# Nanobody substitutions at a nucleotidyltransferase domain interface

The target was a polymerase beta nucleotidyltransferase domain-containing protein.

Target sequence: MSHHISPEQLARYRETHRKRREARARALAARREQAWAEARKAARLLKEEFGAQRVVLFGSLVREGGRFFDERSDIDLAVWGMGWRDLLRAWSRLNASPFTFAFDVMLIEDARPSLRERIEHEGVNL

Starting nanobody, numbered sequentially along the chain: DVQLQESGGGLVQAGGSLRLSCAASGSLLGMKLVGWWRQAPGKEREFVARIYRGDDPFLADSVKGRFTISIDSAENTLALQMNRLKPEDTAVYYCFAARRDVYWGQGTQVTVSS

Here is the predicted structure of the unmutated complex.
Amino acid sequence: MSHHISPEQLARYRETHRKRREARARALAARREQAWAEARKAARLLKEEFGAQRVVLFGSLVREGGRFFDERSDIDLAVWGMGWRDLLRAWSRLNASPFTFAFDVMLIEDARPSLRERIEHEGVNL
Amino acid sequence: DVQLQESGGGLVQAGGSLRLSCAASGSLLGMKLVGWWRQAPGKEREFVARIYRGDDPFLADSVKGRFTISIDSAENTLALQMNRLKPEDTAVYYCFAARRDVYWGQGTQVTVSS
């Protein structure tokens, strides 16, 4: 026969979905804070151990306040002054313990002009 | 875990050509960075060529204009076309691929005689 959903049952259903959305938003915000902390540690490592002169964070962590940075997102770093002879060693160091995020390391000379412009316009010096 | 295997090395006279191939057990198009590195006897390893996913290839100055790097997605292989070879190109050539981890091949010998 017909099922009647009371106003109280509908309200509980909506409240459960609202709480789930809010919990996910808080989790993603906390993850962004962790990603920023690890990005700053990575920049320090690149400068101190790999000769980087400038490190810029760009990509989804930066754009629009990190709105699109999620569980699958990489931390994107552009690097000046580091030689490409060191690129794979640096890549391995940043993608191993104690770091917990995936890092994408790009030497600035490898960026095509349009990407270089976005990095310099939108990126954050670390 | 990705396994890489190089082939196509050998002995060639100066001015000649060779094509190296790197077969991968996992998708090369899923990698963020792929390329070739080489090491001559008694020397440090040096990059030869690389491709960031979605970008144009980058080649070392010493091989620019002579070497070409490409991915064959149908065969899932990374290729290095080497033209106008010189004795200083003599080395063991290694392919590499990186996503989170970096994977290396075992290397293939290229020897260029005068």

All structures and outcomes described here are computed predictions, plausible but not confirmed by measurement.

## CDR2 and target residues V105 to R112

Trial 1 introduced Y52W/F58D into CDR2 and scored far below the starting design. Binder Y52 had rested against target V105, M106 and D110 and hydrogen-bonded to the V105 backbone, while binder F58 lay against target E109 and D110. The variant could not be placed reliably, so its contacts were unknown. Tryptophan may have been too bulky, or the aspartate repelled by the two acidic target residues.

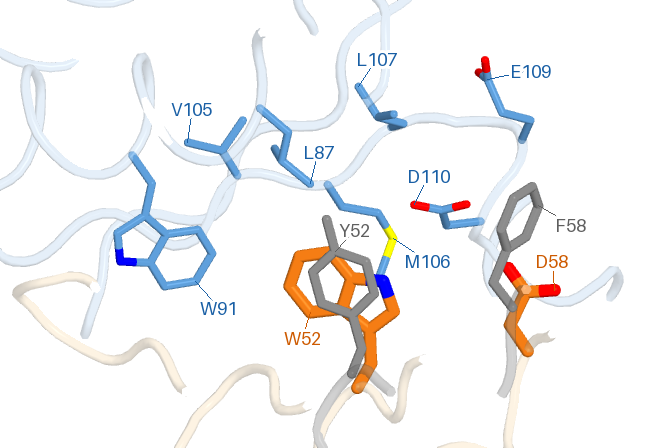
Y52W/F58D near target V105, M106, E109 and D110, with old side chains in gray, new ones in orange and target residues in blue. Throughout, dashed lines are the polar contacts of just the one model drawn; the text follows the consensus of the predictions, so the two can differ.

In trial 2, the CDR2 pair R50L/Y52V came out far behind in the prediction. Binder R50 had contacted target W84 and formed a salt bridge with target D110. No dependable complex emerged, but leucine cannot supply that charge and valine lacks the reach of tyrosine, so either substitution could have been responsible.

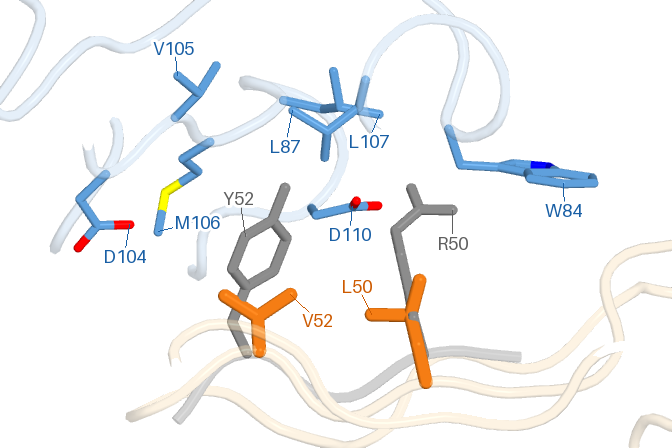
R50L/Y52V with target W84, V105, M106 and D110.

Trial 3, R50N/F58Y, underperformed severely in silico, and its binding geometry was also uncertain. Tyrosine preserved the ring at binder position 58, whereas the short, neutral asparagine could not replace the salt bridge to target D110. That made R50N the likelier cause, although it was not tested alone.

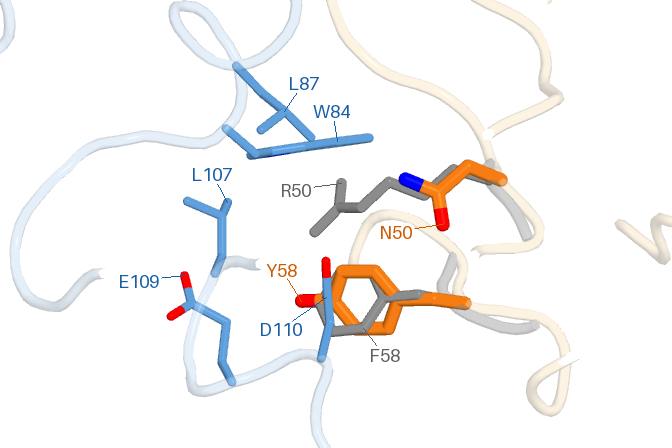
R50N/F58Y laid onto the earlier design's pose, beside target W84, E109 and D110.

With D55H/D56E, further along CDR2, trial 4 scored about level with the starting design, which remained the working design. Binder H55 lay against target M106, giving up the salt bridge from D55 to target R112. The longer E56 formed that bridge instead, where D56 had only grazed the arginine. Binder G54 lost its backbone hydrogen bond to target R112, and binder Y52 gained a hydrogen bond to target D110, so the exchanges may have cancelled out.

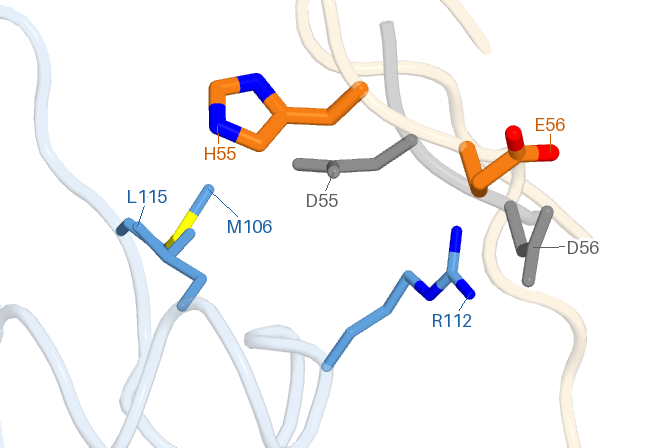
D55H/D56E with target M106, R112 and L115.

Trial 5 combined CDR2 and CDR3 substitutions in Y52K/R100I and fell far below the working design. Binder R100 had leaned on target N95, and the variant had no trustworthy placement for comparison. A flexible, charged lysine was plausibly a poor replacement for a ring beside hydrophobic target V105 and M106.

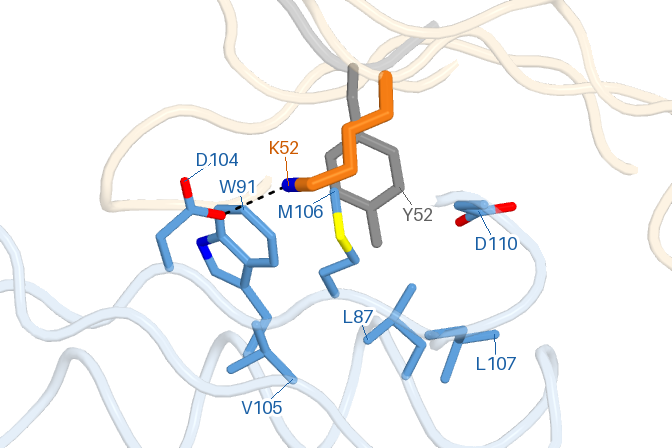
Y52K among target W91, V105, M106 and D110.

## The loops and framework near target L88, W91 and R112

L33I/D101G, in CDR1 and CDR3, made no appreciable difference in trial 6 and was not retained. Binder I33 contacted target L87 and W91 just as leucine had, consistent with a conservative hydrophobic exchange. Binder G101 only brushed W91, and D101 had had no stable partner. Binder R53 gained salt bridges to target D76 and D104, but the contacts did not explain why no advantage followed.

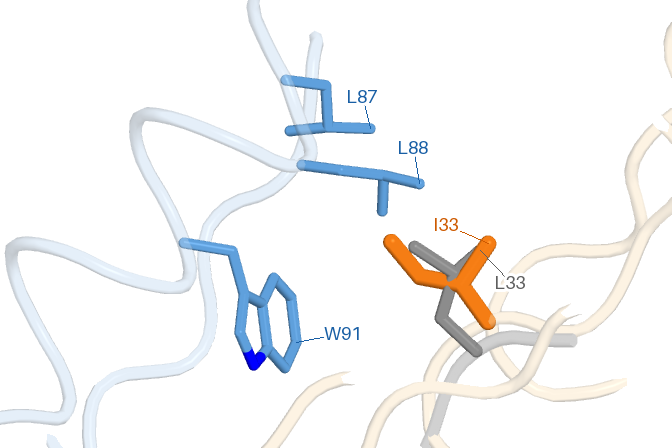
L33I beside target L87, L88 and W91.

Trial 7 placed methionines in CDR2 and CDR3 with F58M/A98M and came out far behind. Binder M58 retained target D110 but lost E109. The larger M98 reached target L88 as well as W91, while binder L33 lost W91 and binder F96 lost L88. Methionine may have crowded its neighbours off the target helix, though the missing ring at position 58 could also have mattered.

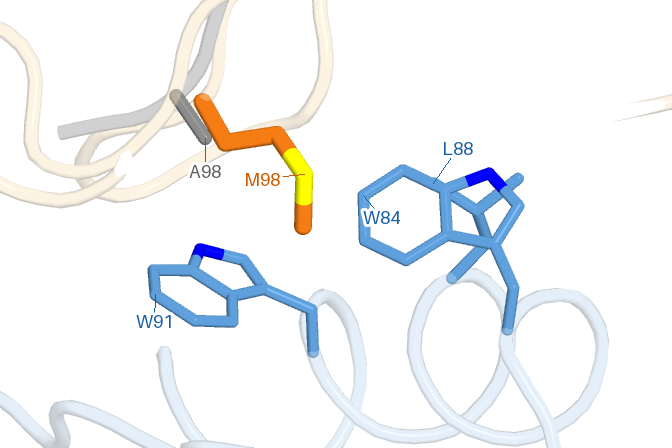
A98M with target W84, L88 and W91.

The CDR2 and CDR3 pair G54D/R100A scored far below the working design in trial 8. Binder D54 lacked the glycine's backbone hydrogen bond to target R112, A100 scarcely reached target N95, and binder R45 lost its backbone hydrogen bond to target R85. The added acid formed no salt bridge and may have restricted a turn that suited glycine.

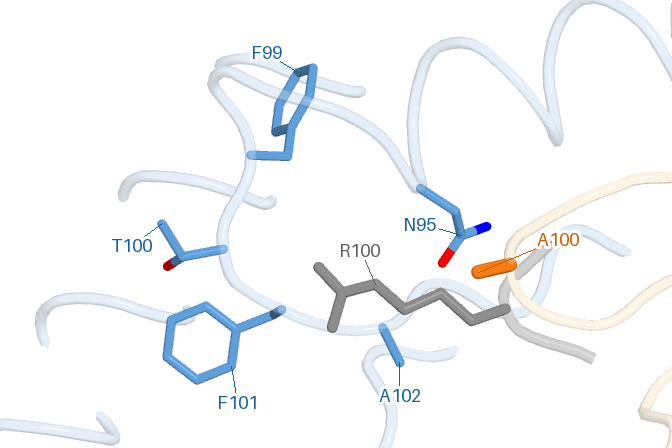
R100A near target N95, F101 and A102.

Trial 9, D56Y/A98S, underperformed in silico. Binder Y56 settled against target R112, but binder G54 and D55 lost their polar contacts with it. The polar S98 only skimmed target W91, which alanine had contacted closely. Losses at either site could have outweighed the new aromatic contact.

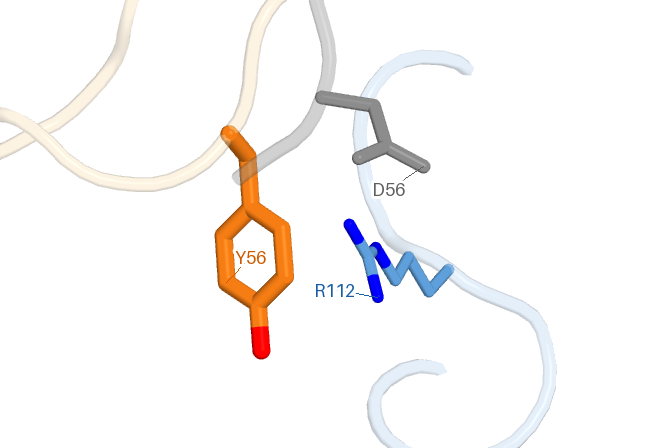
D56Y beside target R112.

Trial 10, D55H/F96L, came out ahead in the prediction and became the working design. In CDR2, H55 traded the salt bridge with target R112 for contact with target M106 and a hydrogen bond to the D110 backbone. In CDR3, L96 kept phenylalanine's contact with target L88. Binder Y52 also gained target W91, while binder W37 lost L88. Since D55H had been neutral alongside D56E, the smaller leucine may have helped, but neither substitution was isolated.

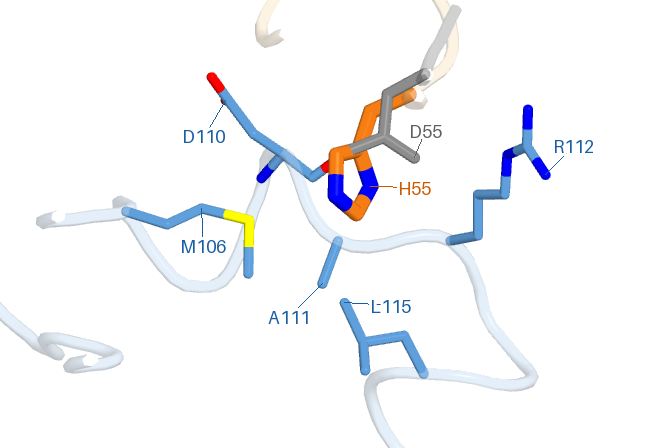
D55H with target M106, D110 and R112.

## The three CDRs around target W91 and the D104 to L107 strand

In trial 11, L33H/Y52F scored far below the new working design. Binder H33 kept leucine's contact with target W91 and added hydrogen bonds to target W84 and the V105 backbone. Binder F52 lay along target D104 to M106, losing W91, D110 and tyrosine's bond to V105. Burying a polar histidine may have cost more than its hydrogen bonds returned.

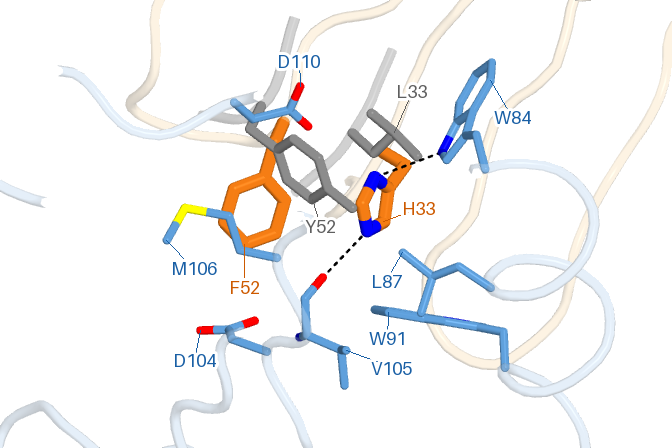
L33H/Y52F among target W84, W91, V105 and M106.

Trial 12 altered CDR3 with L96I/R100F and underperformed by a wide margin. Binder I96 still met target L88. In the working design, R100 had made backbone-mediated hydrogen bonds with target W91 and N95, whereas F100 made only glancing contact. The ring apparently found no surface to compensate, although isoleucine's different branching may have contributed.

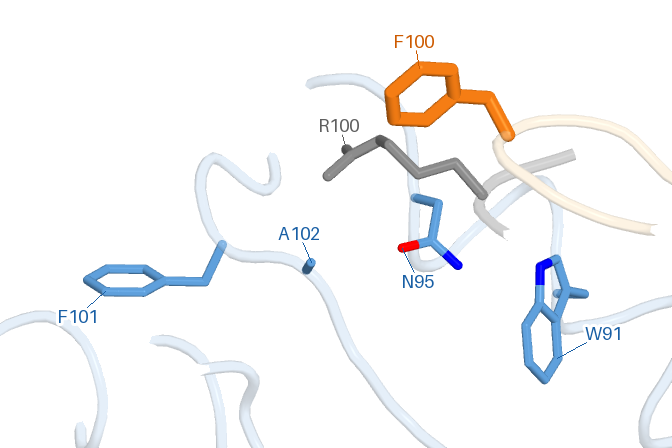
R100F near target W91, N95 and F101.

K32G/Y52F, in CDR1 and CDR2, outperformed the working design in trial 13 and was carried forward. Glycine gave up the lysine's salt bridge to target D74, its close contact with W91 and its hydrogen bond to the F103 backbone. However, binder R53 now paired with target D74 and D104. Binder F52 lost tyrosine's hydrogen bond and target W91, but added target L87 and L107 while retaining V105, M106 and D110. Because Y52F was also present in trial 11, its effect probably depended on its neighbours; removing the lysine may have let the ring settle into this hydrophobic patch.

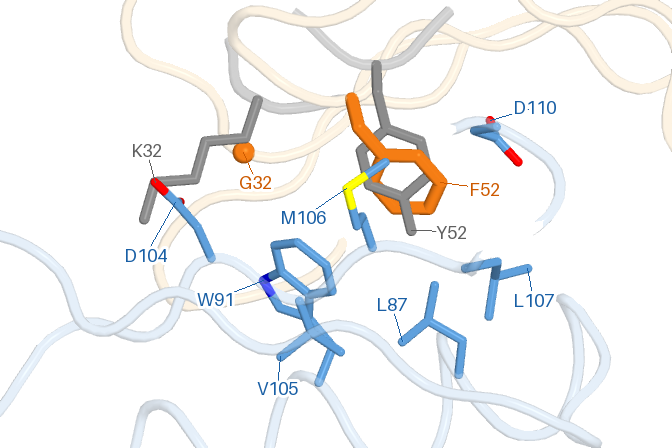
K32G/Y52F with target L87, W91, D104, V105 and L107.

Trial 14, F52L/H55M, came out far behind this updated working design. Binder L52 reached only target W91 and M106, abandoning most of the surface that phenylalanine had covered. Binder M55 kept histidine's contact with target M106 and added L115. The contacts therefore pointed more towards the loss of the broad ring at position 52.

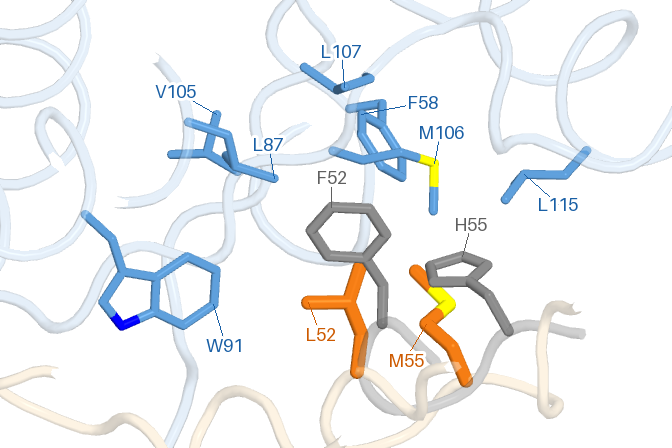
F52L/H55M among target L87, W91, M106 and L115.

A large drop in the prediction followed R53M/R99N in trial 15. In CDR2, neutral M53 lost the salt bridges to target D74 and D104. In CDR3, N99 preserved the hydrogen bond to target W91, which used the binder backbone. Loss of positive charge opposite the target aspartates was the simpler explanation, although framework contacts also shifted.

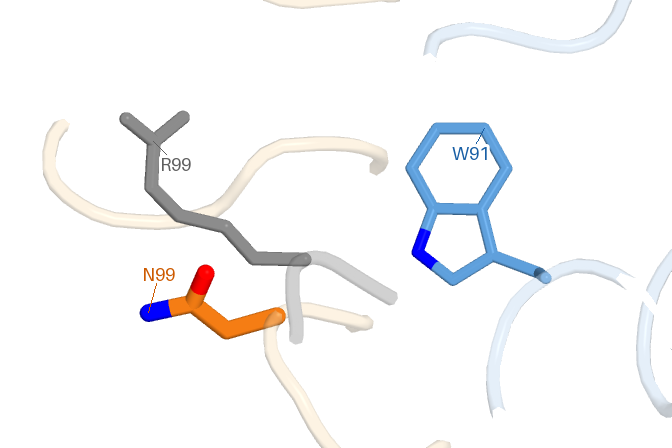
R99N beside target W91.

## Target E109 to R112 and the adjoining hydrophobic surface

Trial 16, F58K/R99I, scored far below the working design. The backbone bond from binder position 99 to target W91 again survived. Binder K58 touched target D110 but lost E109 and formed no salt bridge, despite its complementary charge. As with methionine and aspartate earlier, the result suggested that this acidic surface suited a flat ring at position 58.

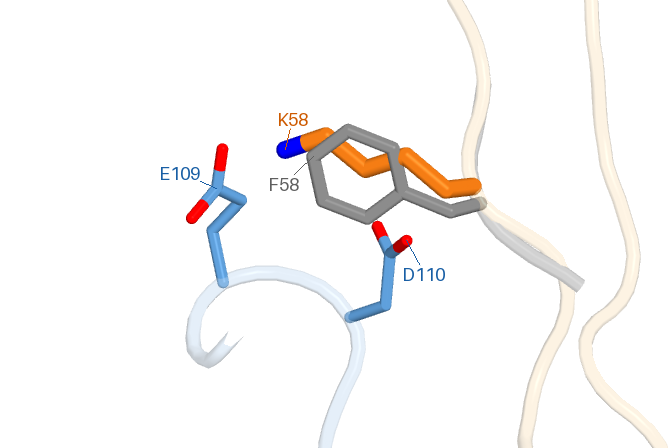
F58K with target E109 and D110.

Trial 17 restored two starting residues with F52Y/H55D and underperformed heavily in silico. Binder Y52 hydrogen-bonded to target D110 and the L107 backbone but lost nonpolar contact with V105 and L107. Binder D55 regained its salt bridge to target R112 as binder D56 lost its own, and binder F58 left target E109. The added polar contacts apparently did not repay the disturbed packing.

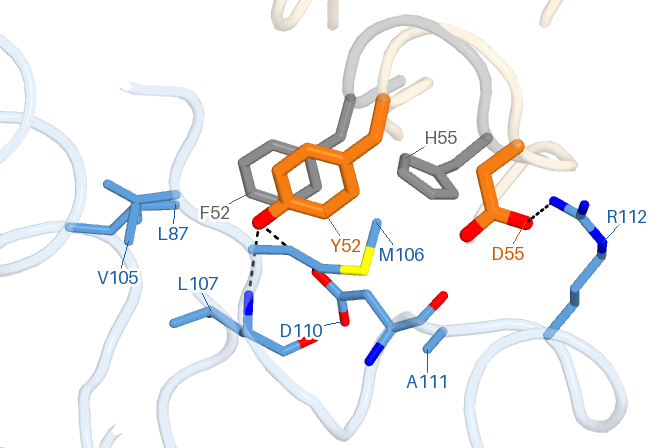
F52Y/H55D near target V105, L107, D110 and R112.

With L33I/R50T, trial 18 finished far behind the working design. Binder I33 still met target W91, but T50 had no lasting contact in place of the salt bridge to target D110. Binder F52 also withdrew from target L87, V105 and L107. Because L33I had been tolerated in trial 6, losing the arginine was the more probable cause.

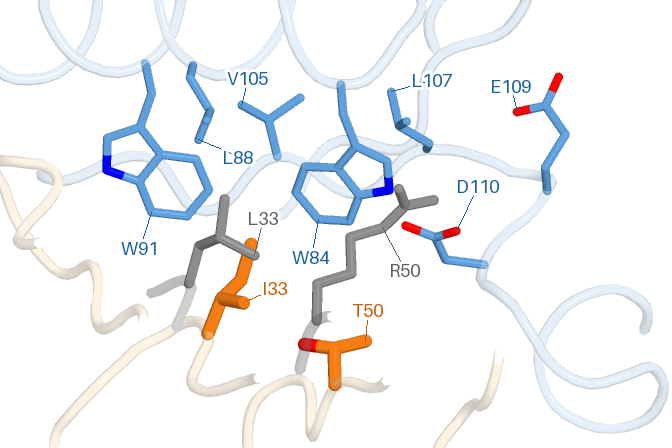
L33I/R50T with target W91, V105, L107 and D110.

Trial 19 changed CDR3 through A98V/R100H and scored far below the working design. Binder V98 remained against target W91, and H100, like the arginine in this design, made only marginal contact. Binder L33 lost W91, while binder F52 shifted onto it from target L87 and L107. The extra bulk of valine may have disturbed these neighbours.

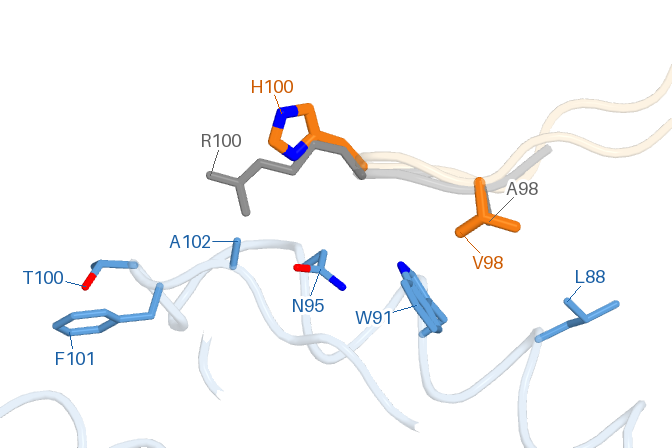
A98V/R100H near target L88, W91 and N95.

## The interface as a whole

The best design came from trial 13, carried K32G/Y52F/D55H/F96L and came out far ahead of the starting nanobody, with a confidently predicted interface.

Final sequence: DVQLQESGGGLVQAGGSLRLSCAASGSLLGMGLVGWWRQAPGKEREFVARIFRGHDPFLADSVKGRFTISIDSAENTLALQMNRLKPEDTAVYYCLAARRDVYWGQGTQVTVSS

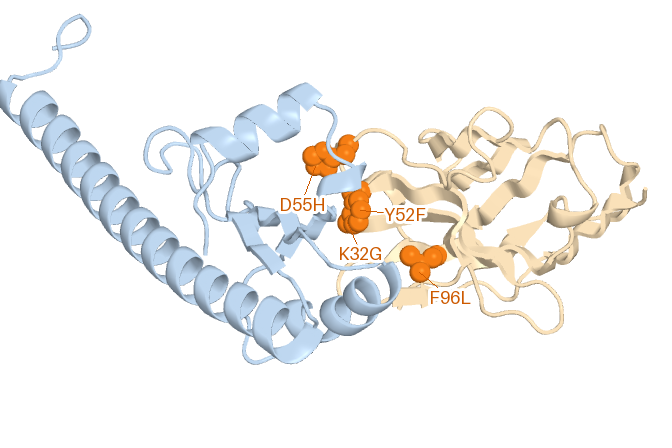
The final complex, with the target in pale blue, the binder in pale orange and side chains that differ from the start as orange spheres.

The predictions favored a hydrophobic centre, with binder F52 covering target L87 and V105 to L107 in combination with glycine at binder position 32. Compact nonpolar side chains suited the target helix: binder L33 and A98 against W91, and L96 against L88. Binder W37, F47, V102 and W104 completed that face. Around the centre, the preferred design matched charges, pairing binder R50 with target D110, binder R53 with target D74 and D104, and binder D56 with target R112. It also set binder H55 against target M106 and the ring of binder F58 over target E109 and D110.

Since every trial paired two substitutions, these preferences remained inferences. The predictions argued against removing the binder arginines at 50 or 53, putting an aliphatic, charged or oversized residue at 52, or losing the ring at 58. Variants that enlarged binder A98 or replaced G54 or R100 also fell behind. Extra hydrogen bonds gave no predicted advantage when they came with disturbed hydrophobic packing.